The chemical problem at this site on a bacterial MOSC domain-containing protein is that greasy and charged groups sit side by side. Methionine, leucine and valine lie among arginines and lysines, next to a loop with exposed backbone, and a binder has to accommodate all of them. I worked through a design run on a 65-residue minibinder against it. Nothing was tested at the bench, so every structure and binding effect here is a model's prediction.

Target sequence: MIRHIFIAPLKDAPAKSVEHVEALEEQGLEGDRYAEARNRKTPDCQVTFIELEEIAAFTAQTGLAMAPESPRRNIVTEGVRLNPLVGKRFRIGEALLEGLELCEPCGKFMRNTHREALKFFVHRGGLRARIVTGGQLRVGDKILAADE

Starting binder: GTITLDELFEILIELAEVFDFKITVDPDEGDPDRAIVRIFFGDDEDDEEREEFKRRFIEYIRARR

Backbone model:
Amino acid sequence: MIRHIFIAPLKDAPAKSVEHVEALEEQGLEGDRYAEARNRKTPDCQVTFIELEEIAAFTAQTGLAMAPESPRRNIVTEGVRLNPLVGKRFRIGEALLEGLELCEPCGKFMRNTHREALKFFVHRGGLRARIVTGGQLRVGDKILAADE
Amino acid sequence: GTITLDELFEILIELAEVFDFKITVDPDEGDPDRAIVRIFFGDDEDDEEREEFKRRFIEYIRARR
């Protein structure tokens, strides 16, 4: 299910937690930097997900704090494995999404958090997805495999 | 080959203080004890940034010998 939704209007703006947001078909989340970046040509710039469990596992393994907003992913999930969704479609409410690739760690992520995050979040950094059919996303919504 | 994944990440952590890059790590299909690490630079990186990265990478490897 969705535990947190974060949006930021600009690349370096602080992430803002919201209770709901519109997922805009083939664009991104309304009010988010990816949706405001007109004429983007890469589909991996629409919406990002990370598991709360991986953030918690980082703290458990290293003793270092990491807030849910610190990875700067849009959607923080609980109770769902994201990595198997690469190449798969899934629903959140009326929205239909498709997993594209894993969000692997980068230097900026490490510098904004901890040196230990670079290695830890390999294959744990979340999922990039595209929005196939738009709809509202809400905290508490379930993430369901699409049968169609 | 001649470097462990832990040693590689020690180098990559140092480089990540200065450079922006992404990393992927995949198992080597021919050898489960090996990994293939790929490093990607953003569209804003130029050839000079890539050459400086390579130079420092080699320096860090040589410093460990």
């Amino acid at each position: 299910m969705i535990r947190h939704i974060f949006i930021a209007p600009l690349k370096d703006a602080p992430a803002k937690s919201v209770e709901h947001v519109e997922a805009l078909e083939e664009q991104g989340l309304e009010g988010d930097r990816y949706a405001e970046a007109r004429n983007r040509k890469t589909p991996d710039c629409q919406v990002t997900f990370i598991e709360l469990e991986e953030i918690a596992a980082f703290t458990a393994q290293t003793g270092l704090a990491m807030a849910p907003e610190s990875p700067r992913r849009n959607i923080v999930t609980e109770g769902v494995r994201l990595n198997p969704l690469v190449g798969k479609r899934f629903r959140i409410g009326e929205a239909l999404l498709e997993g594209l690739e894993l969000c692997e760690p980068c230097g900026k992520f490490m510098r904004n958090t901890h040196r230990e995050a670079l290695k830890f979040f390999v294959h744990r950094g979340g999922l990039r997805a595209r929005i196939v059919t738009g709809g509202q996303l809400r905290v508490g919504d379930k993430i369901l495999a699409a049968d169609e | 080959g001649t470097i462990t994944l832990d040693e590689l990440f020690e180098i990559l952590i140092e480089l990540a203080e200065v450079f922006d890059f992404k990393i992927t790590v995949d198992p080597d299909e021919g050898d489960p004890d090996r990994a293939i690490v790929r490093i990607f630079f953003g569209d804003d990186e130029d050839d000079e940034e890539r050459e400086e990265f390579k130079r420092r990478f080699i320096e860090y490897i040589r410093a460990r010998r």

At the start, the binder's first helix laid F9, I13, A16 and E17 over the target's M110, L118 and V122, while D6, E14 and E17 paired with the target's K119 and R115. The following loop and strand, residues 19 to 25, ran along target residues 104 to 111 and reached H123. Each step made substitutions in the best design so far, which I'll call the template. Substituted residues are always the binder's.

The first step, D20->N, T24->S and V25->A, was expected to strengthen the complex. In the loop, D20 had formed a salt bridge with the target's R111, whereas N20 lay against the target's K108 and hydrogen bonded to its backbone. An amide can donate a hydrogen bond as well as accept one, which may suit exposed backbone. On the strand, S24 still touched the target's E104, and A25 gave up contact with V122 but kept its backbone bond to H123. The binder's D26 also gained a hydrogen bond to H123. The credit can't be divided, and all three went into the template.

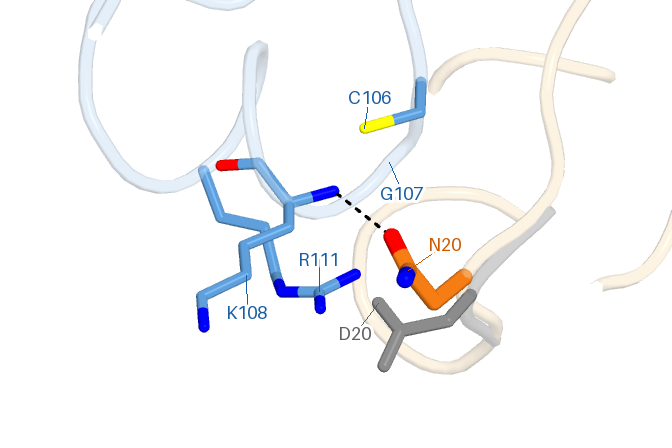
D20->N beside the target's C106, G107, K108 and R111, with the old side chain gray, the new one orange and target residues blue. In every panel, a dashed line is a polar contact in that particular model; some don't hold up in repeat predictions, and the text doesn't count them.

In simulations, the E51->A variant was predicted to bind about as favorably as the template. Position 51 is in the second helix, and neither residue made lasting contact with the target, so the lost charge apparently mattered little. The template kept E51.

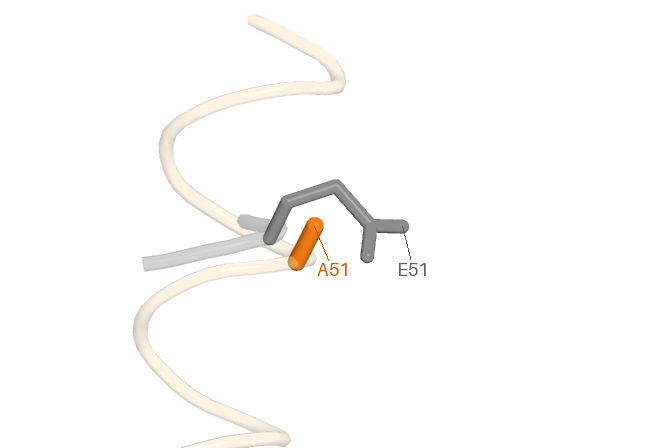
E51->A, with no target residue near enough to draw.

The variant with D6->Q, E17->D and V18->Q showed reduced predicted binding and was dropped. It could not be placed reliably on the target, leaving only the old contacts to reason from. In the first helix, D6 had paired with the target's K119, E17 had covered M110 while pairing with R115, and V18 had only grazed R111. Neutralizing one acid and shortening another could have cost both salt bridges, though no substitution was isolated.

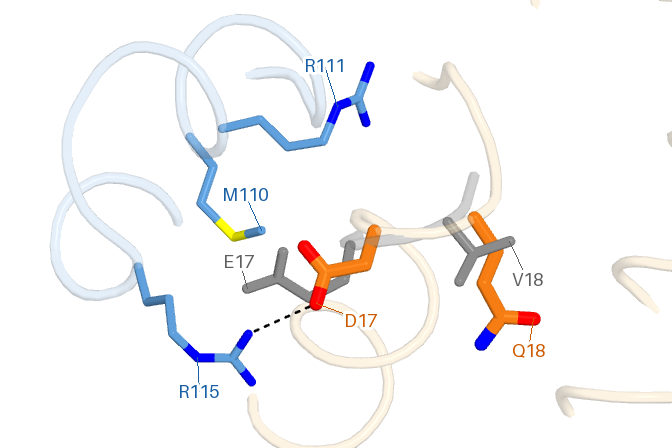
E17->D and V18->Q near the target's M110, R111 and R115.

The modeled complex suggested that I13->E with D44->E loosened binding, so neither was kept. E13 touched the same target residues as I13 had, namely M110, R115 and L118. That put a carboxylate against a largely nonpolar patch, with no salt bridge to R115 to repay the loss of water. The binder's loop residue 44 merely switched its salt bridge from the target's K41 to K11. I suspect position 13, but the pair was not separated.

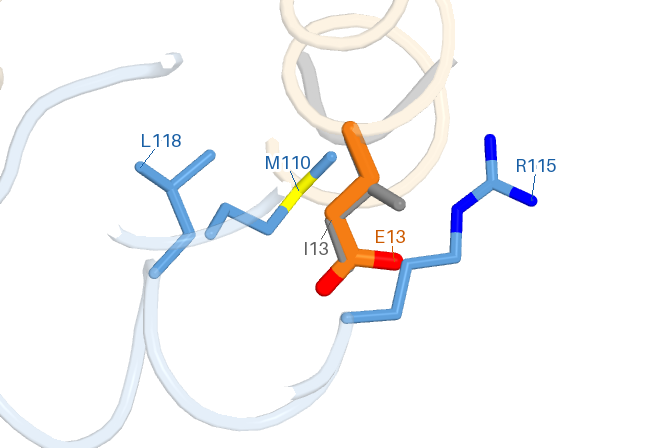
I13->E against the target's M110, R115 and L118.

Next, A16->P with V18->I was expected to weaken the complex severely, and both were discarded. No trustworthy bound arrangement emerged. A16 had rested on the target's M110 and made a backbone hydrogen bond to R111, while V18 was peripheral. Proline lacks the amide hydrogen that a helix relies on, so distortion of the first helix is the likelier explanation.

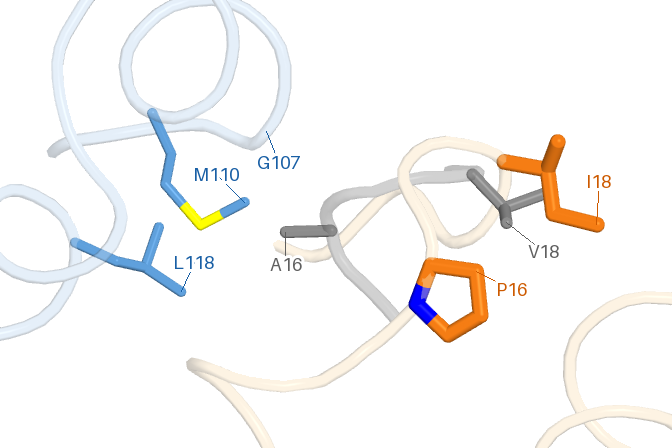
A16->P and V18->I, laid onto the earlier design's pose, near the target's G107, M110 and L118.

The L12->Q variant was computed to bind far less favorably than the template, and L12 stayed. The leucine had only brushed the target's L118, and the variant had no dependable placement. So slight a contact doesn't explain so large a loss. Perhaps L12 helps hold the first helix against the binder's own core, a job a polar amide would do poorly.

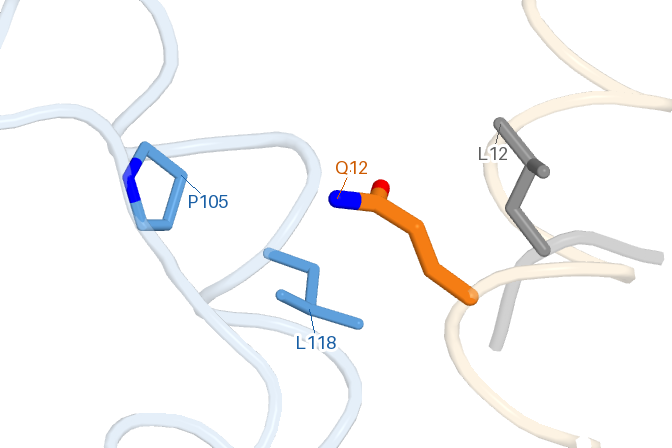
L12->Q near the target's P105 and L118.

The K22->S and R65->Q variant showed improved predicted binding and became the template. On the strand, K22 had lain against the target's C106, with its positive charge close to the target's R128. S22 kept the C106 contact without that clash of charges. Residue 65, at the C terminus, had no persistent target contact in either form. Relief of repulsion at 22 is the natural reading, although both substitutions removed a positive charge from a binder facing a basic surface.

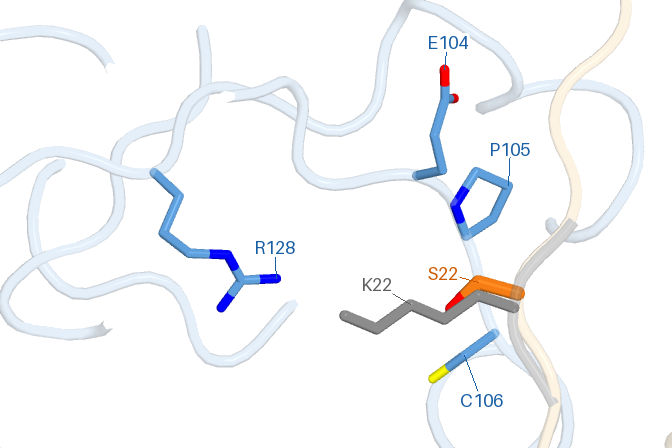
K22->S among the target's E104, P105, C106 and R128.

Modeling suggested that E14->D with I23->Y loosened binding drastically, and the template was unchanged. E14 had formed a salt bridge with the target's R115, and I23 had made a backbone hydrogen bond to P105 while its side chain met L118. The variant found no convincing position on the target. The shorter acid might have fallen short of R115, or the tyrosine ring might have been too bulky, and this step alone couldn't say which.

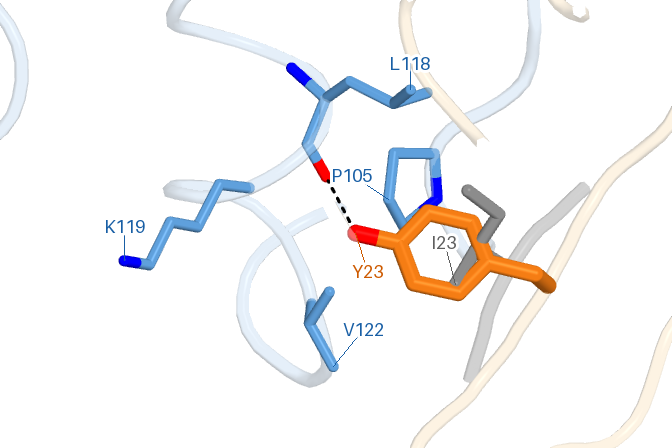
I23->Y near the target's P105, L118, K119 and V122.

On its own, I23->V was expected to strengthen the complex, and it was carried forward. V23 retained both the backbone bond to the target's P105 and the contact with L118. The binder's F9 also recovered a contact with L118 that it had made in the starting design. Valine keeps the beta branching that strands favor with one carbon fewer, which may have let helix and strand settle more closely around that leucine.

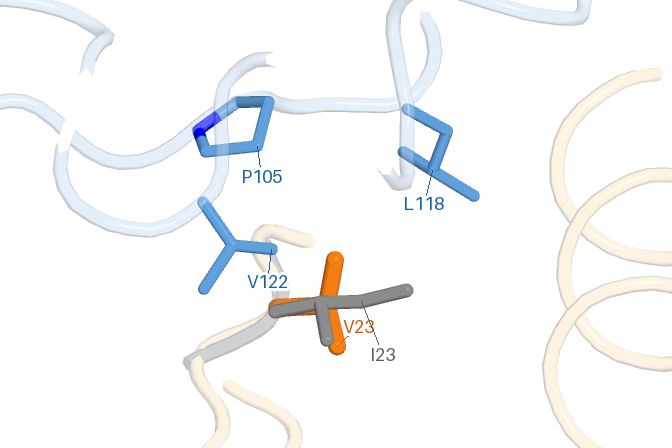
I23->V near the target's P105, L118 and V122.

With E14->D alone, the binder was predicted to bind about as favorably as the template, which kept E14. D14 still formed the salt bridge with the target's R115, so either acid could reach. This points to tyrosine at 23 as the cause of the earlier loss, with the caveat that the template had since changed at that position.

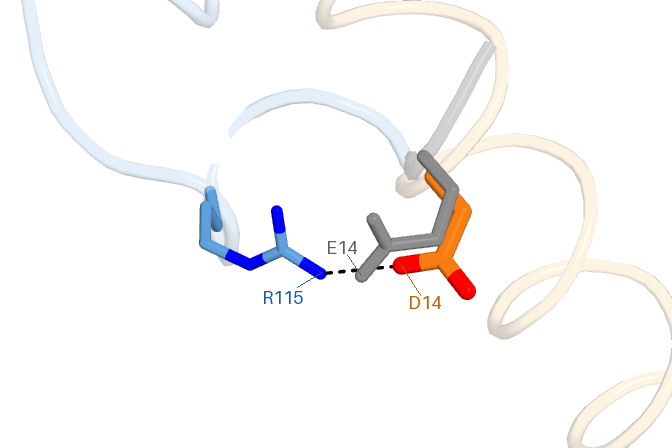
E14->D beside the target's R115.

The F21->I and V23->W variant showed greatly reduced predicted binding and was set aside. F21 and V23 had made backbone hydrogen bonds to the target's G107 and P105 respectively, and the variant gave no reliable complex. Such bonds need the two chains close together, and tryptophan, like tyrosine, may have wedged them apart. The branched isoleucine at 21 could also have contributed.

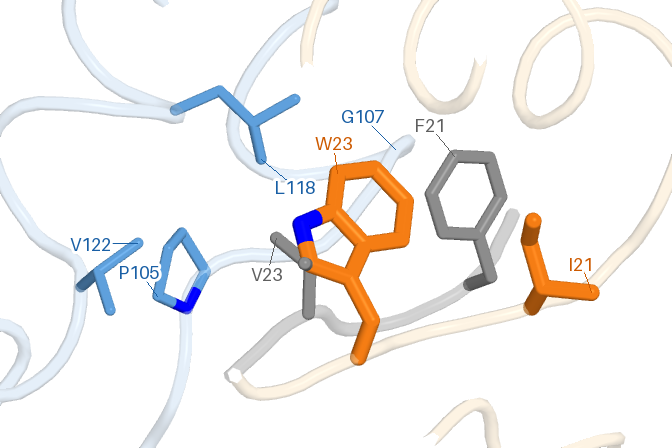
V23->W and F21->I near the target's P105, G107, L118 and V122.

According to the model, N20->G with F21->L loosened binding sharply, so neither was retained. By now N20 was hydrogen bonding to the backbone of the target's G107 as well as K108, next to F21's own backbone bond to G107. The variant's placement was too uncertain to read contacts from. Glycine removes the side-chain amide and makes a loop more flexible, both plausible costs, but the leucine can't be cleared.

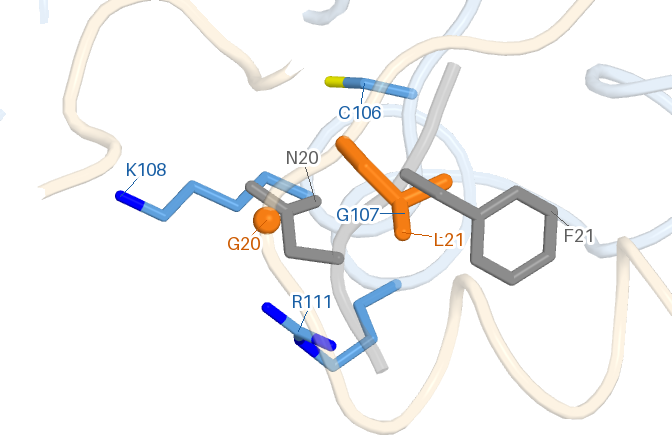
N20->G and F21->L near the target's C106, G107, K108 and R111.

The A16->S substitution was expected to weaken the complex greatly, and it was not kept. S16 preserved alanine's contact with the target's M110 and its backbone bond to R111, yet the binder's N20 lost its hydrogen bonds to G107 and K108. A hydroxyl in this snug, nonpolar spot may have shifted the end of the helix and the loop after it. Checking only the substituted residue would have missed the change.

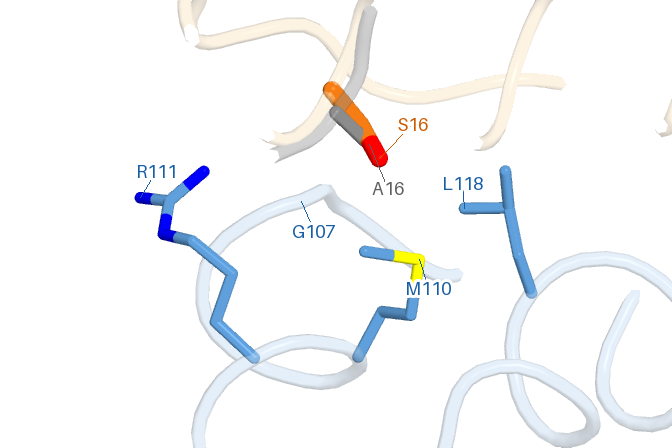
A16->S among the target's G107, M110, R111 and L118.

In simulations, the D6->E and N20->R variant was predicted to bind less favorably than the template, and it was dropped. E6 only skimmed the target's K119, where D6 had made a salt bridge. R20 lost asparagine's backbone hydrogen bonds and its contact with the target's K108, and brought a positive charge near the target's K11. Both positions gave something up, so either could account for the result.

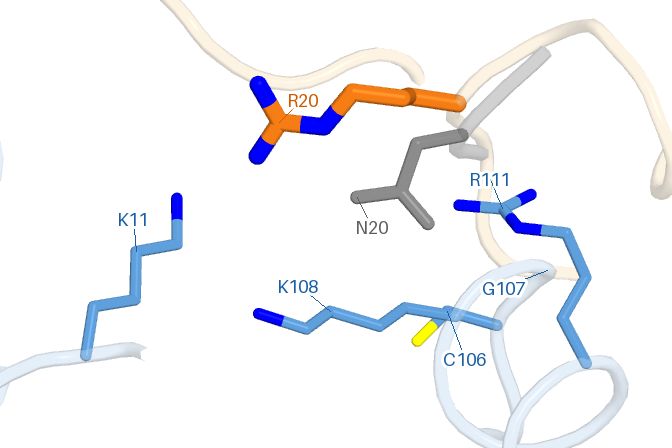
N20->R near the target's K11, C106, G107, K108 and R111.

The D43->S variant showed essentially unchanged predicted binding, and the template kept D43. This loop aspartate had made only glancing contact with the target's T42, and serine made none that lasted. There seems to have been little to lose at this edge of the interface.

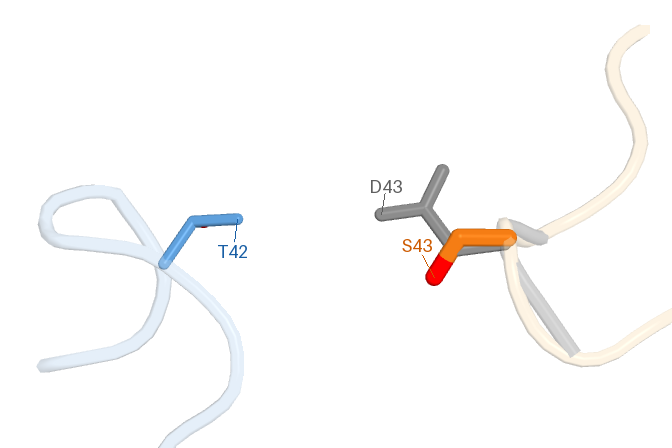
D43->S near the target's T42.

The modeled complex suggested that F21->P with R50->I tightened binding, and both joined the template. P21 kept the backbone bond to the target's G107, which proline can accept through its carbonyl. The binder's N20 gained contact with the target's C106, and its F40 with E104. Position 50, in the second helix, had no sustained target contact before or after. Proline may have fixed the loop in a useful shape, which the isoleucine and leucine tried there would not do, but an indirect benefit from I50 remains possible.

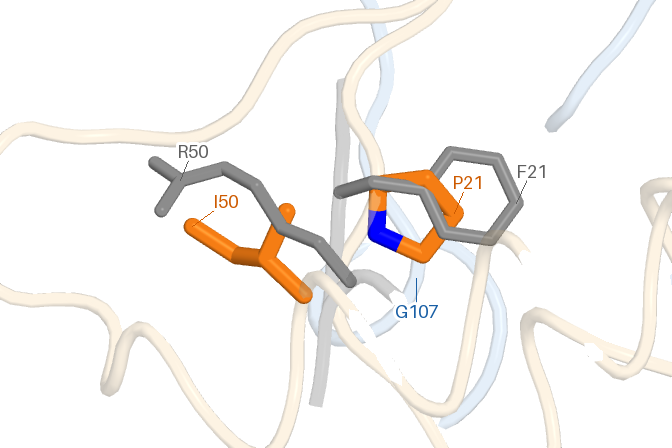
F21->P and R50->I, with the target's G107 drawn.

Together, D6->W, N20->V and V23->N were expected to weaken the complex severely, and none was adopted. No credible bound structure came out. Tryptophan could not replace D6's salt bridge with the target's K119, and valine had no polar side chain to stand in for N20 at G107 and K108. Asparagine, a poorer strand former than valine, may have unsettled the backbone bond from 23 to the target's P105. Their shares are unknown.

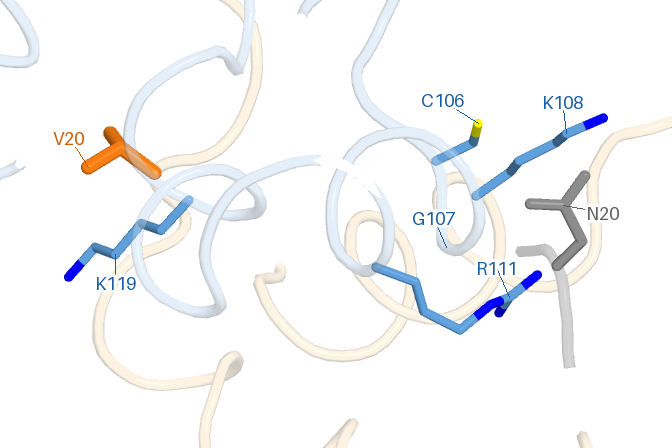
N20->V, laid onto the earlier design's pose, near the target's C106, G107, K108, R111 and K119.

The D33->S variant was computed to bind about as favorably as the template, so D33 remained. Neither version of this loop residue held a contact with the target, which fits the lack of effect.

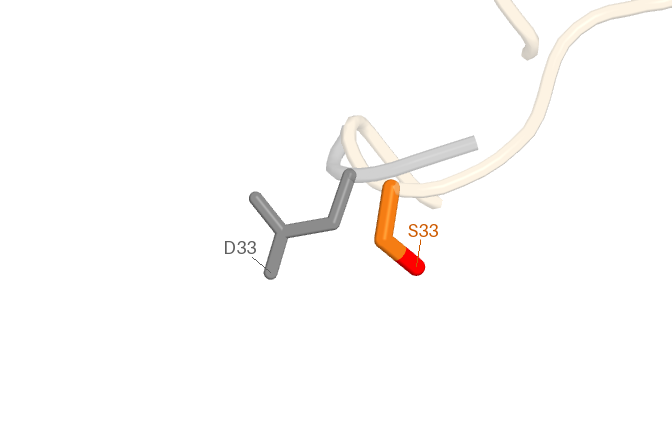
D33->S, with no target residue within drawing range.

The best design overall therefore carried D20->N, F21->P, K22->S, I23->V, T24->S, V25->A, R50->I and R65->Q. Its interface was modeled with confidence, and its predicted binding was far better than that of the start.

Final binder: GTITLDELFEILIELAEVFNPSVSADPDEGDPDRAIVRIFFGDDEDDEEIEEFKRRFIEYIRARQ

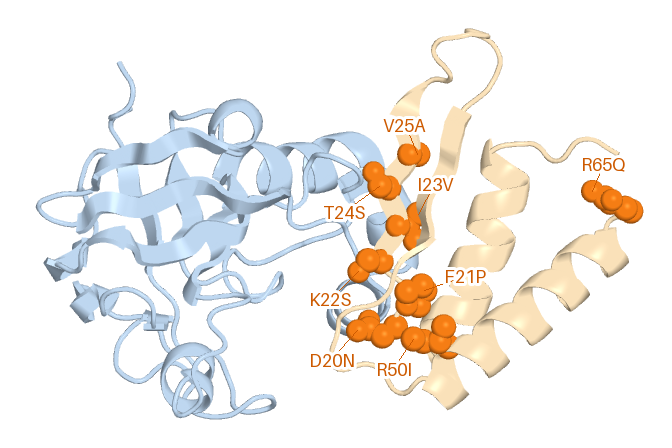
The whole final complex, with the target pale blue, the binder pale orange and side chains that differ from the start as orange spheres.

For this target, the predictions favored a first helix with nonpolar F9, I13 and A16 over the target's M110, L118 and V122, with leucine retained at 12. Around that patch they favored acids: D6 for the target's K119, and E14 and E17 for R115, with aspartate serving equally at 14. Polar replacements at 12 and 16 were costly even alone, and variants with an acid at 13 or proline at 16 also fared badly.

In the loop and strand, where the gains clustered, the predictions favored close backbone contact. That meant asparagine at 20 for the target's G107 and K108 backbone, proline at 21 bonded to G107, and a compact valine at 23 bonded to P105. Small neutral residues filled 22, 24 and 25, with the binder's S24 and F40 meeting the target's E104, and A25 and D26 meeting H123. On this evidence I would avoid large aromatics at 23 and positive charges at 20 or 22, and expect little from positions 33, 43 and 51.